A minibinder against a fish C-C chemokine

The surface that this binder covers is made mostly of loops, with nonpolar side chains lying among a few polar and charged ones. It belongs to chemokine (C-C motif) ligand 33, duplicate 3 precursor, from Cypriniformes. All structures and binding effects described here are computed, not measured, and may be mistaken.

Target sequence: MRASSVFLLLGLTVLMAWTSEAQPAIPEPCCFNFIDFPIPANKVVSAVRTVSRCAVKGIVVTTPRTQFCVKPDEDWIKPIMEKQQ

Starting binder, 94 residues: NKKAKKKIMKLIKKVKTNLFLLITELPLGEDDGLPPGHISKKDFRKFLKAHDKAKKAVLKEAKKEGSKELEELVKEEFPAMFKLFMPILFPPNQ

Predicted starting complex, target first:
């Protein structure tokens, strides 16, 4: 009789799926540290909100040099976000 | 003196913006065998010189206000800037 083997195989595949969850690969950048000073808009290449699964809401700002995080309630970032539609 | 403190803090934020602009204008990928996005030793020295020059200028303004408390504030804020800039200059991972 193979019924109990089917349950064992199903249980193993579900367990394997949970235990084979990707390495702690960051699926999208999340923000942990935020700058507290304004950046001129002409240095911003892009500004993208972090994904909802991040613990803290942020805006990832890309410049030619690097990326950094801005709090969404900063007044200086709001016009930049609007211009990117 | 609340007005003087507000002026000094505004200058410090302006310095942070200017140091950031300096960083964004530094060349990327000048290959010194460093990880991607890391600042070169030469450019880091340039950043340090700009930071020190700005500290001296803001400290001079704080001294003009005649407040020892503002001088101490400047002396605390400038080293604290490194918490903001070090991860940008030396990203922990690619």
């Amino acid at each position: 009789m193979r019924a109990s083997s089917v349950f064992l195989l199903l249980g193993l595949t579900v367990l394997m799926a949970w235990t084979s969850e990707a390495q702690p690969a960051i699926p999208e950048p999340c923000c942990f540290n935020f700058i507290d000073f304004p950046i001129p808009a002409n240095k911003v290449v892009s500004a993208v909100r972090t994904v909802s699964r991040c613990a803290v809401k942020g805006i990832v700002v890309t410049t030619p040099r690097t990326q950094f995080c801005v709090k969404p309630d900063e007044d200086w970032i709001k016009p930049i976000m609007e211009k990117q539609q | 003196n609340k007005k003087a403190k507000k002026k000094i803090m505004k200058l410090i934020k302006k310095v942070k913006t200017n140091l950031f602009l300096l960083i964004t204008e530094l060349p990327l990928g000048e290959d010194d065998g460093l990880p991607p996005g890391h600042i070169s030793k030469k450019d880091f020295r340039k950043f340090l010189k700009a930071h020190d020059k700005a500290k001296k200028a803001v400290l001079k303004e704080a001294k003009k206000e005649g407040s020892k408390e503002l001088e101490e504030l400047v002396k605390e804020e400038f080293p604290a800037m490194f918490k903001l800039f070090m991860p940008i200059l030396f990203p922990p991972n690619q």

In the starting model, the binder's first helix supplies most of the interface. Its Lys16 and Glu25 form salt bridges with target Asp36 and Lys43, respectively, while Thr17, Phe20, Leu21 and Ile23 rest against the target between them. Binder Leu28, in the following loop, and Leu84, Phe85 and Ile88, in the third helix, add further packing.

1. V15A comes out ahead of the starting design in the prediction. Neither valine nor alanine at this first-helix position keeps a steady contact with the target, so the contacts do not explain the gain. The replacement is carried forward, and the variant becomes the running best.

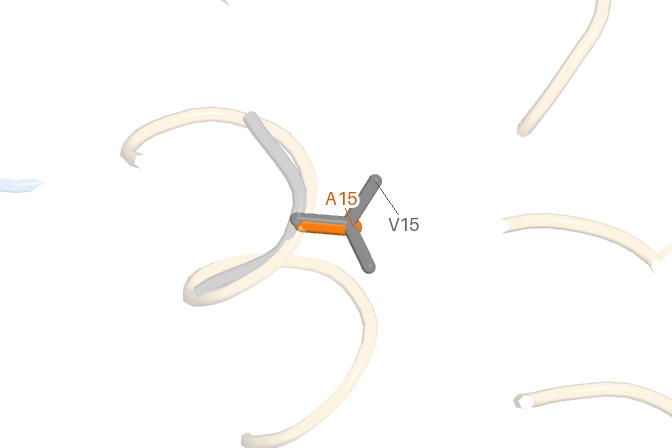
V15A, with the old binder laid onto the new pose, the old side chain gray and the new one orange; target residues, blue in close-ups, are too distant to be drawn here. The close-ups each come from a single predicted structure, whose polar contacts are dashed; some don't hold up in repeat predictions, and the text doesn't count them.

2. P27Q leaves predicted binding about the same. Both proline and glutamine at this loop position only graze target Arg65. Binder Phe20 loses its packing against target Phe37, and the backbone of binder Leu26 loses a hydrogen bond to Arg65, without evident net cost. The running best keeps its proline.

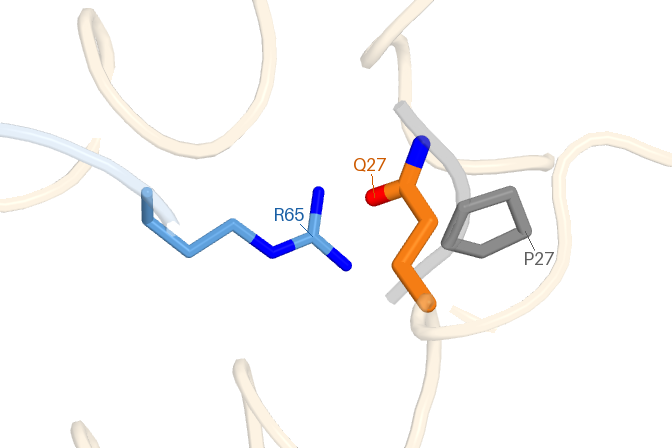
P27Q beside target Arg65.

3. F20L is a far poorer predicted binder than the running best. The ring of binder Phe20 lies against target Phe37, Ile39, Thr63 and Phe68, whereas the leucine variant cannot be placed with confidence. Leucine is also hydrophobic, but it probably lacks the size and flat face needed to span this patch. Phenylalanine stays.

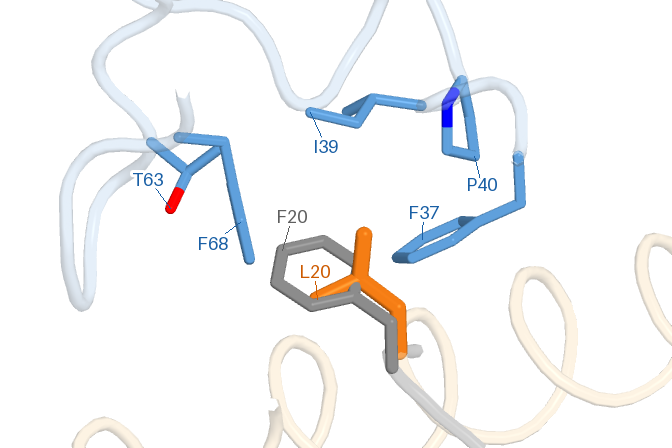
F20L with target Phe37, Ile39, Pro40, Thr63 and Phe68.

4. D52E comes out level in the prediction and is not kept. The replacement lengthens a side chain in the second helix while preserving its charge, and neither version makes a lasting contact with the target.

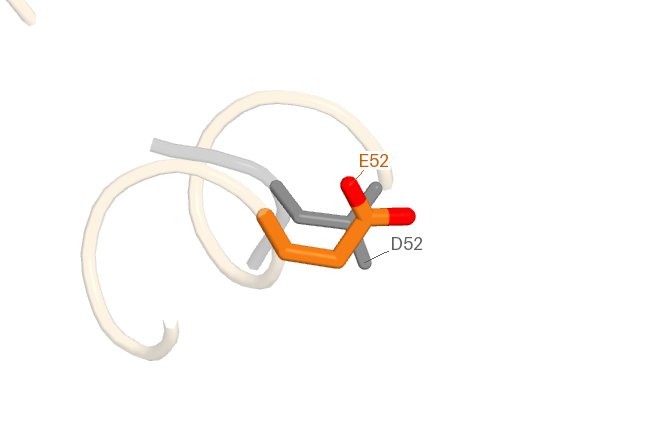
D52E, with no target residue near enough to be drawn.

5. F20V is predicted to bind far more weakly, and no reliable bound arrangement emerges. Valine is shorter than leucine and branches next to the backbone, so it presumably falls short of the target patch that phenylalanine covers. It is set aside.

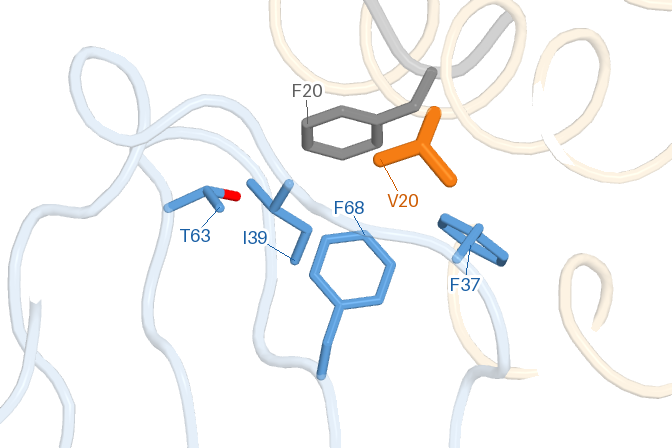
F20V with target Phe37, Ile39, Thr63 and Phe68.

6. L21V is predicted to bind far more tightly. Leucine at this first-helix position touches target Pro40 and Lys43, while valine touches only Pro40. Binder Thr24 gains a hydrogen bond to Lys43 and binder Ile88 gains packing against target Arg65, although binder Phe20 loses contact with target Phe37. The shorter side chain may leave Lys43 room to meet a polar partner while still covering the proline. V15A+L21V becomes the running best.

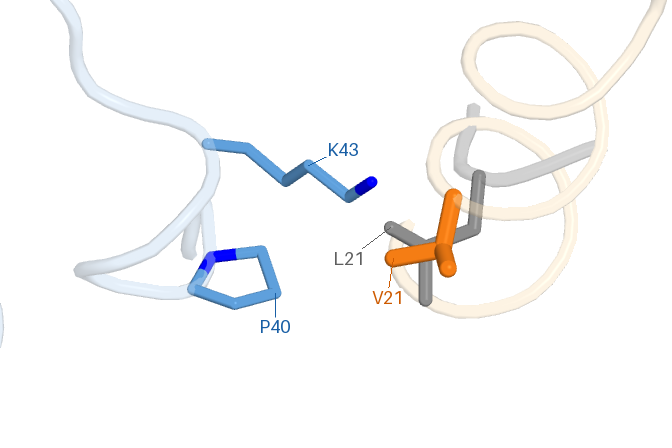
L21V beside target Pro40 and Lys43.

7. V21R falls far behind in the prediction. Where valine sits against target Pro40, the arginine variant has no dependable placement. A long, positively charged side chain probably suits neither the nonpolar proline ring nor the like charge of nearby target Lys43. Valine is retained.

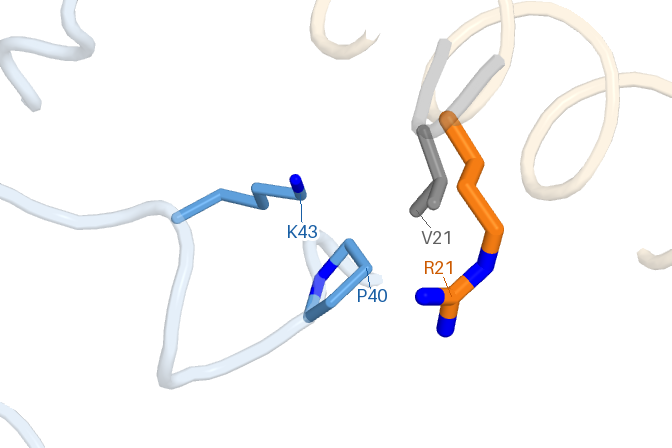
V21R beside target Pro40 and Lys43.

8. T17I gives a much poorer predicted binder and is dropped. Binder Thr17 forms a hydrogen bond to the backbone of target Pro38 and rests on target Pro40; with isoleucine, the binder's position becomes uncertain. Isoleucine keeps the branched shape but is larger and has no hydroxyl, so the missing bond, crowding or both may be responsible.

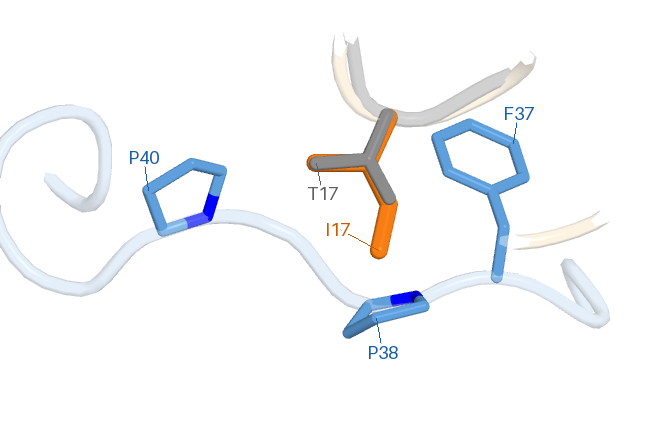
T17I, with the variant laid onto the earlier design's pose, near target Phe37, Pro38 and Pro40.

9. With I88N, the design is predicted to bind much more weakly. In the running best, Ile88 of the third helix lies against target Arg65, Thr66 and Phe68. Asparagine trades that packing for a hydrogen bond to the backbone of target Gln67, and the binder shifts. Its Thr24 leaves target Lys43 and its Leu28 leaves Arg65. New contacts, including a salt bridge from binder Glu25 to Lys43, apparently do not repay these losses. Isoleucine remains.

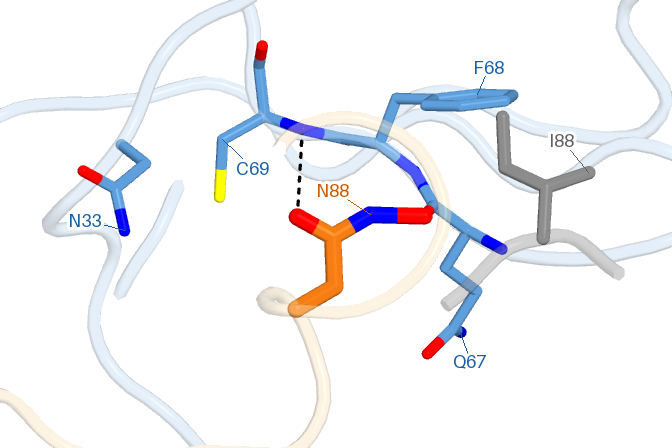
I88N, with the old binder laid onto the new pose, near target Asn33, Gln67, Phe68 and Cys69.

10. I23Y comes out far behind in the prediction and is not adopted. Both residues at this first-helix position pack against target Arg65 and bond to it through their backbone. With tyrosine, however, the binder moves: its Ile88 loses Arg65, and its Glu77 approaches the like charge of target Asp36. The bulkier ring may preserve the local contacts at the expense of the wider fit.

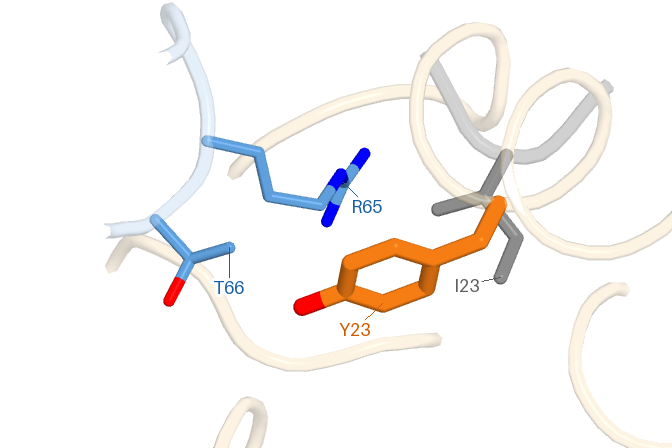
I23Y beside target Arg65 and Thr66.

11. F20N is a far poorer predicted binder. Phenylalanine in the running best covers target Ile39, Thr63 and Phe68, while the asparagine variant yields no trustworthy complex. A small polar amide is probably a poor substitute on this largely nonpolar patch. Since leucine and valine also fare badly, the size and shape of the ring seem to matter, and it is kept.

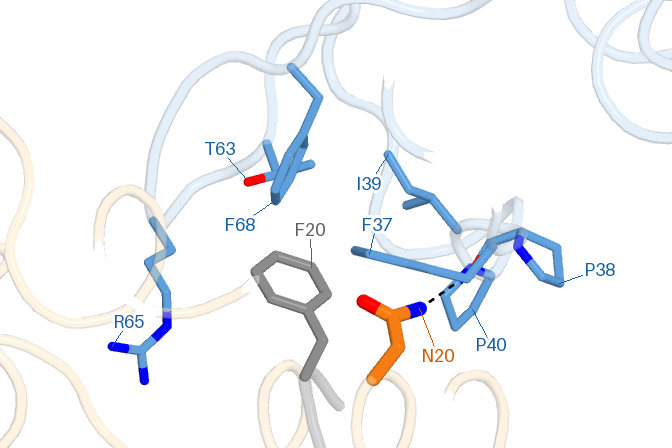
F20N among target residues including Phe37, Ile39, Thr63 and Phe68.

12. T24Q is predicted to bind far more weakly. Threonine at this first-helix position both packs against target Lys43 and forms a hydrogen bond with it. The longer glutamine bonds instead to target Thr63 and the backbone of target Arg65, and packs against that arginine. Binder Ile23 and Ile88 lose their packing on Arg65, and Ile88 also leaves target Phe68. The new contacts appear to displace more useful ones, so threonine stays.

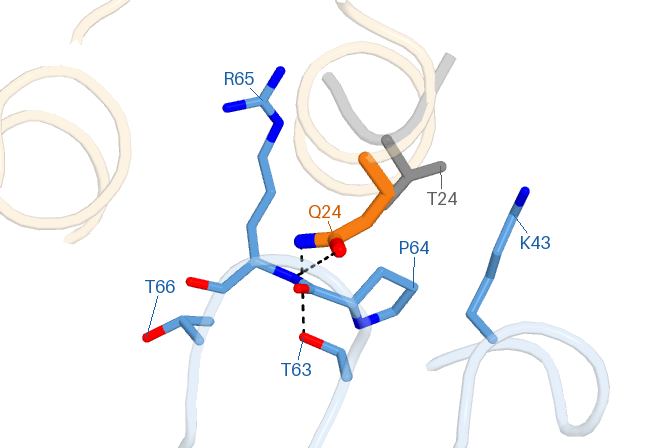
T24Q with target Lys43, Thr63, Pro64, Arg65 and Thr66.

13. T17A lands far behind in the prediction and is discarded. Alanine touches target Pro38 but makes neither threonine's hydrogen bond to that residue's backbone nor its contact with target Pro40. With a smaller and a larger nonpolar side chain both faring poorly, the hydroxyl is a likely part of what this position needs.

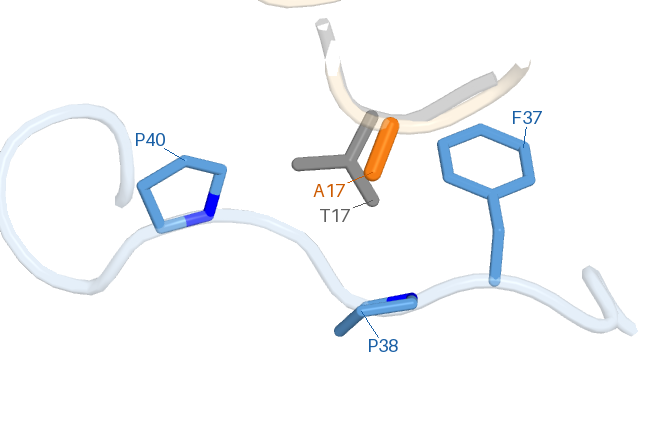
T17A near target Phe37, Pro38 and Pro40.

14. L26Q makes a much poorer predicted binder. This loop residue forms a backbone hydrogen bond to target Arg65 both before and after, and binder Phe20 regains target Phe37, so the contacts leave the decline unexplained. Leucine, which is retained, may help to hold the binder's own loop in shape.

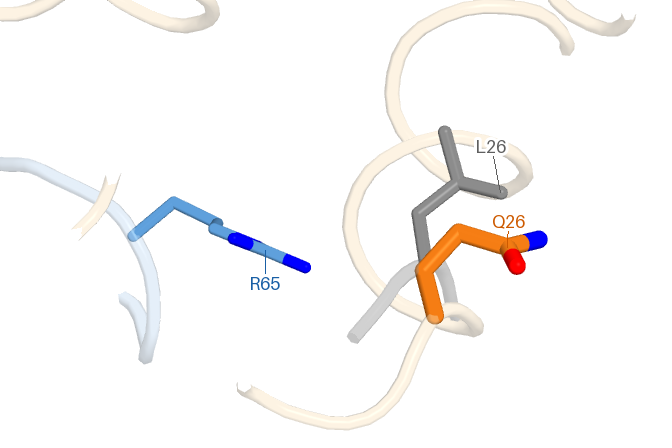
L26Q, with the old binder laid onto the new pose, beside target Arg65.

15. L28P comes out behind in the prediction. Leucine in this binder loop lies against target Arg65, which proline only brushes, while binder Leu84 gains contact with target Phe68. Proline's shorter reach, or its constraint on the backbone, could account for the loss. The running best is unchanged.

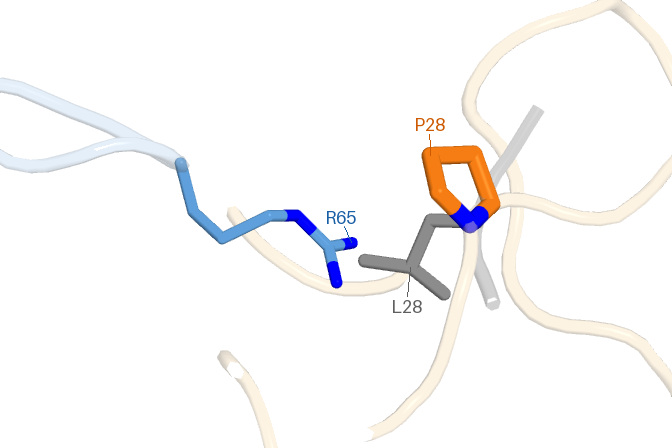
L28P beside target Arg65.

16. With L26D, predicted binding is far weaker. The backbone hydrogen bond to target Arg65 disappears, and aspartate makes only glancing contact with target Lys43. The binder shifts, gaining some contacts, but its Thr17 leaves target Pro40, its Phe20 leaves target Thr63, and its Ile23 loses a backbone bond to Arg65. As with glutamine, a polar side chain may unsettle the loop, even though this one is opposite in charge to its target neighbours. Leucine stays.

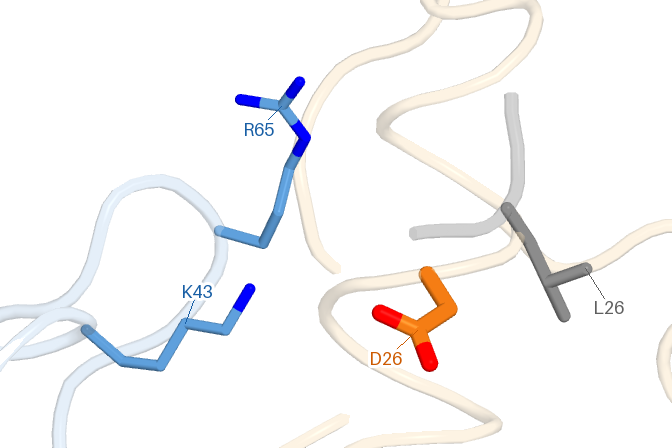
L26D with target Lys43 and Arg65.

17. I39V is a better predicted binder than the running best. Binder Ile39, a loop residue distinct from the target's Ile39, has no stable contact with the target, and valine only skims target Arg65. So faint a contact hardly explains the gain, which may be indirect. The replacement is carried forward.

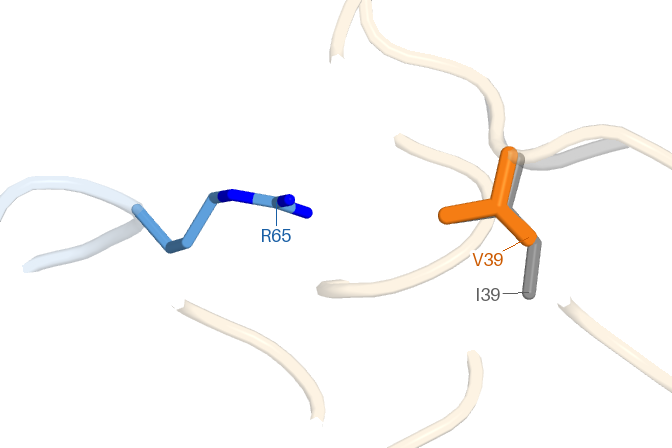
I39V near target Arg65.

The best design overall is V15A+L21V+I39V. It is predicted to bind far more tightly than the starting design, and its interface is modelled with confidence.

Final sequence: NKKAKKKIMKLIKKAKTNLFVLITELPLGEDDGLPPGHVSKKDFRKFLKAHDKAKKAVLKEAKKEGSKELEELVKEEFPAMFKLFMPILFPPNQ

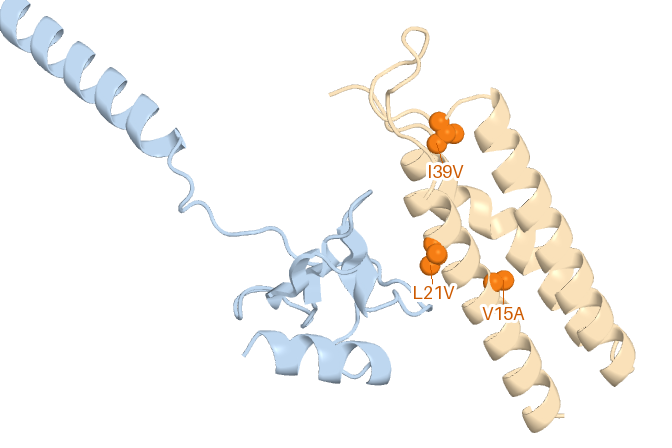
The whole final complex, with the target pale blue, the binder pale orange and the side chains that differ from the start shown as orange spheres.

Against this target, the predictions favor a helix whose side chains are closely matched in size to the surface. Binder position 20 does best with phenylalanine, spanning target Ile39, Thr63 and Phe68. Threonine is preferred at binder positions 17 and 24, where it forms hydrogen bonds to the backbone of target Pro38 and to target Lys43, respectively. Position 21 favors a compact, nonpolar valine over target Pro40. Binder Lys16 pairs with target Asp36 and joins binder Leu84 against target Phe37, although no step tests either residue.

Around target Arg65, the predictions favor aliphatic packing from binder Ile23, Leu28 and Ile88, together with backbone hydrogen bonds from positions 23 and 26. Leucine is preferred at 26 even though its contact is through the backbone. Alanine at 15 and valine at 39 are also favored, for reasons the contacts do not reveal.

The predictions disfavor smaller side chains at binder position 20, loss of the hydroxyl at 17, arginine at 21, added bulk at 23 or 24, proline at 28, and polar replacements at 26 or 88. A new hydrogen bond is best weighed against the packing it displaces, since the variants at 24 and 88 each form new ones and still come out far behind in the prediction.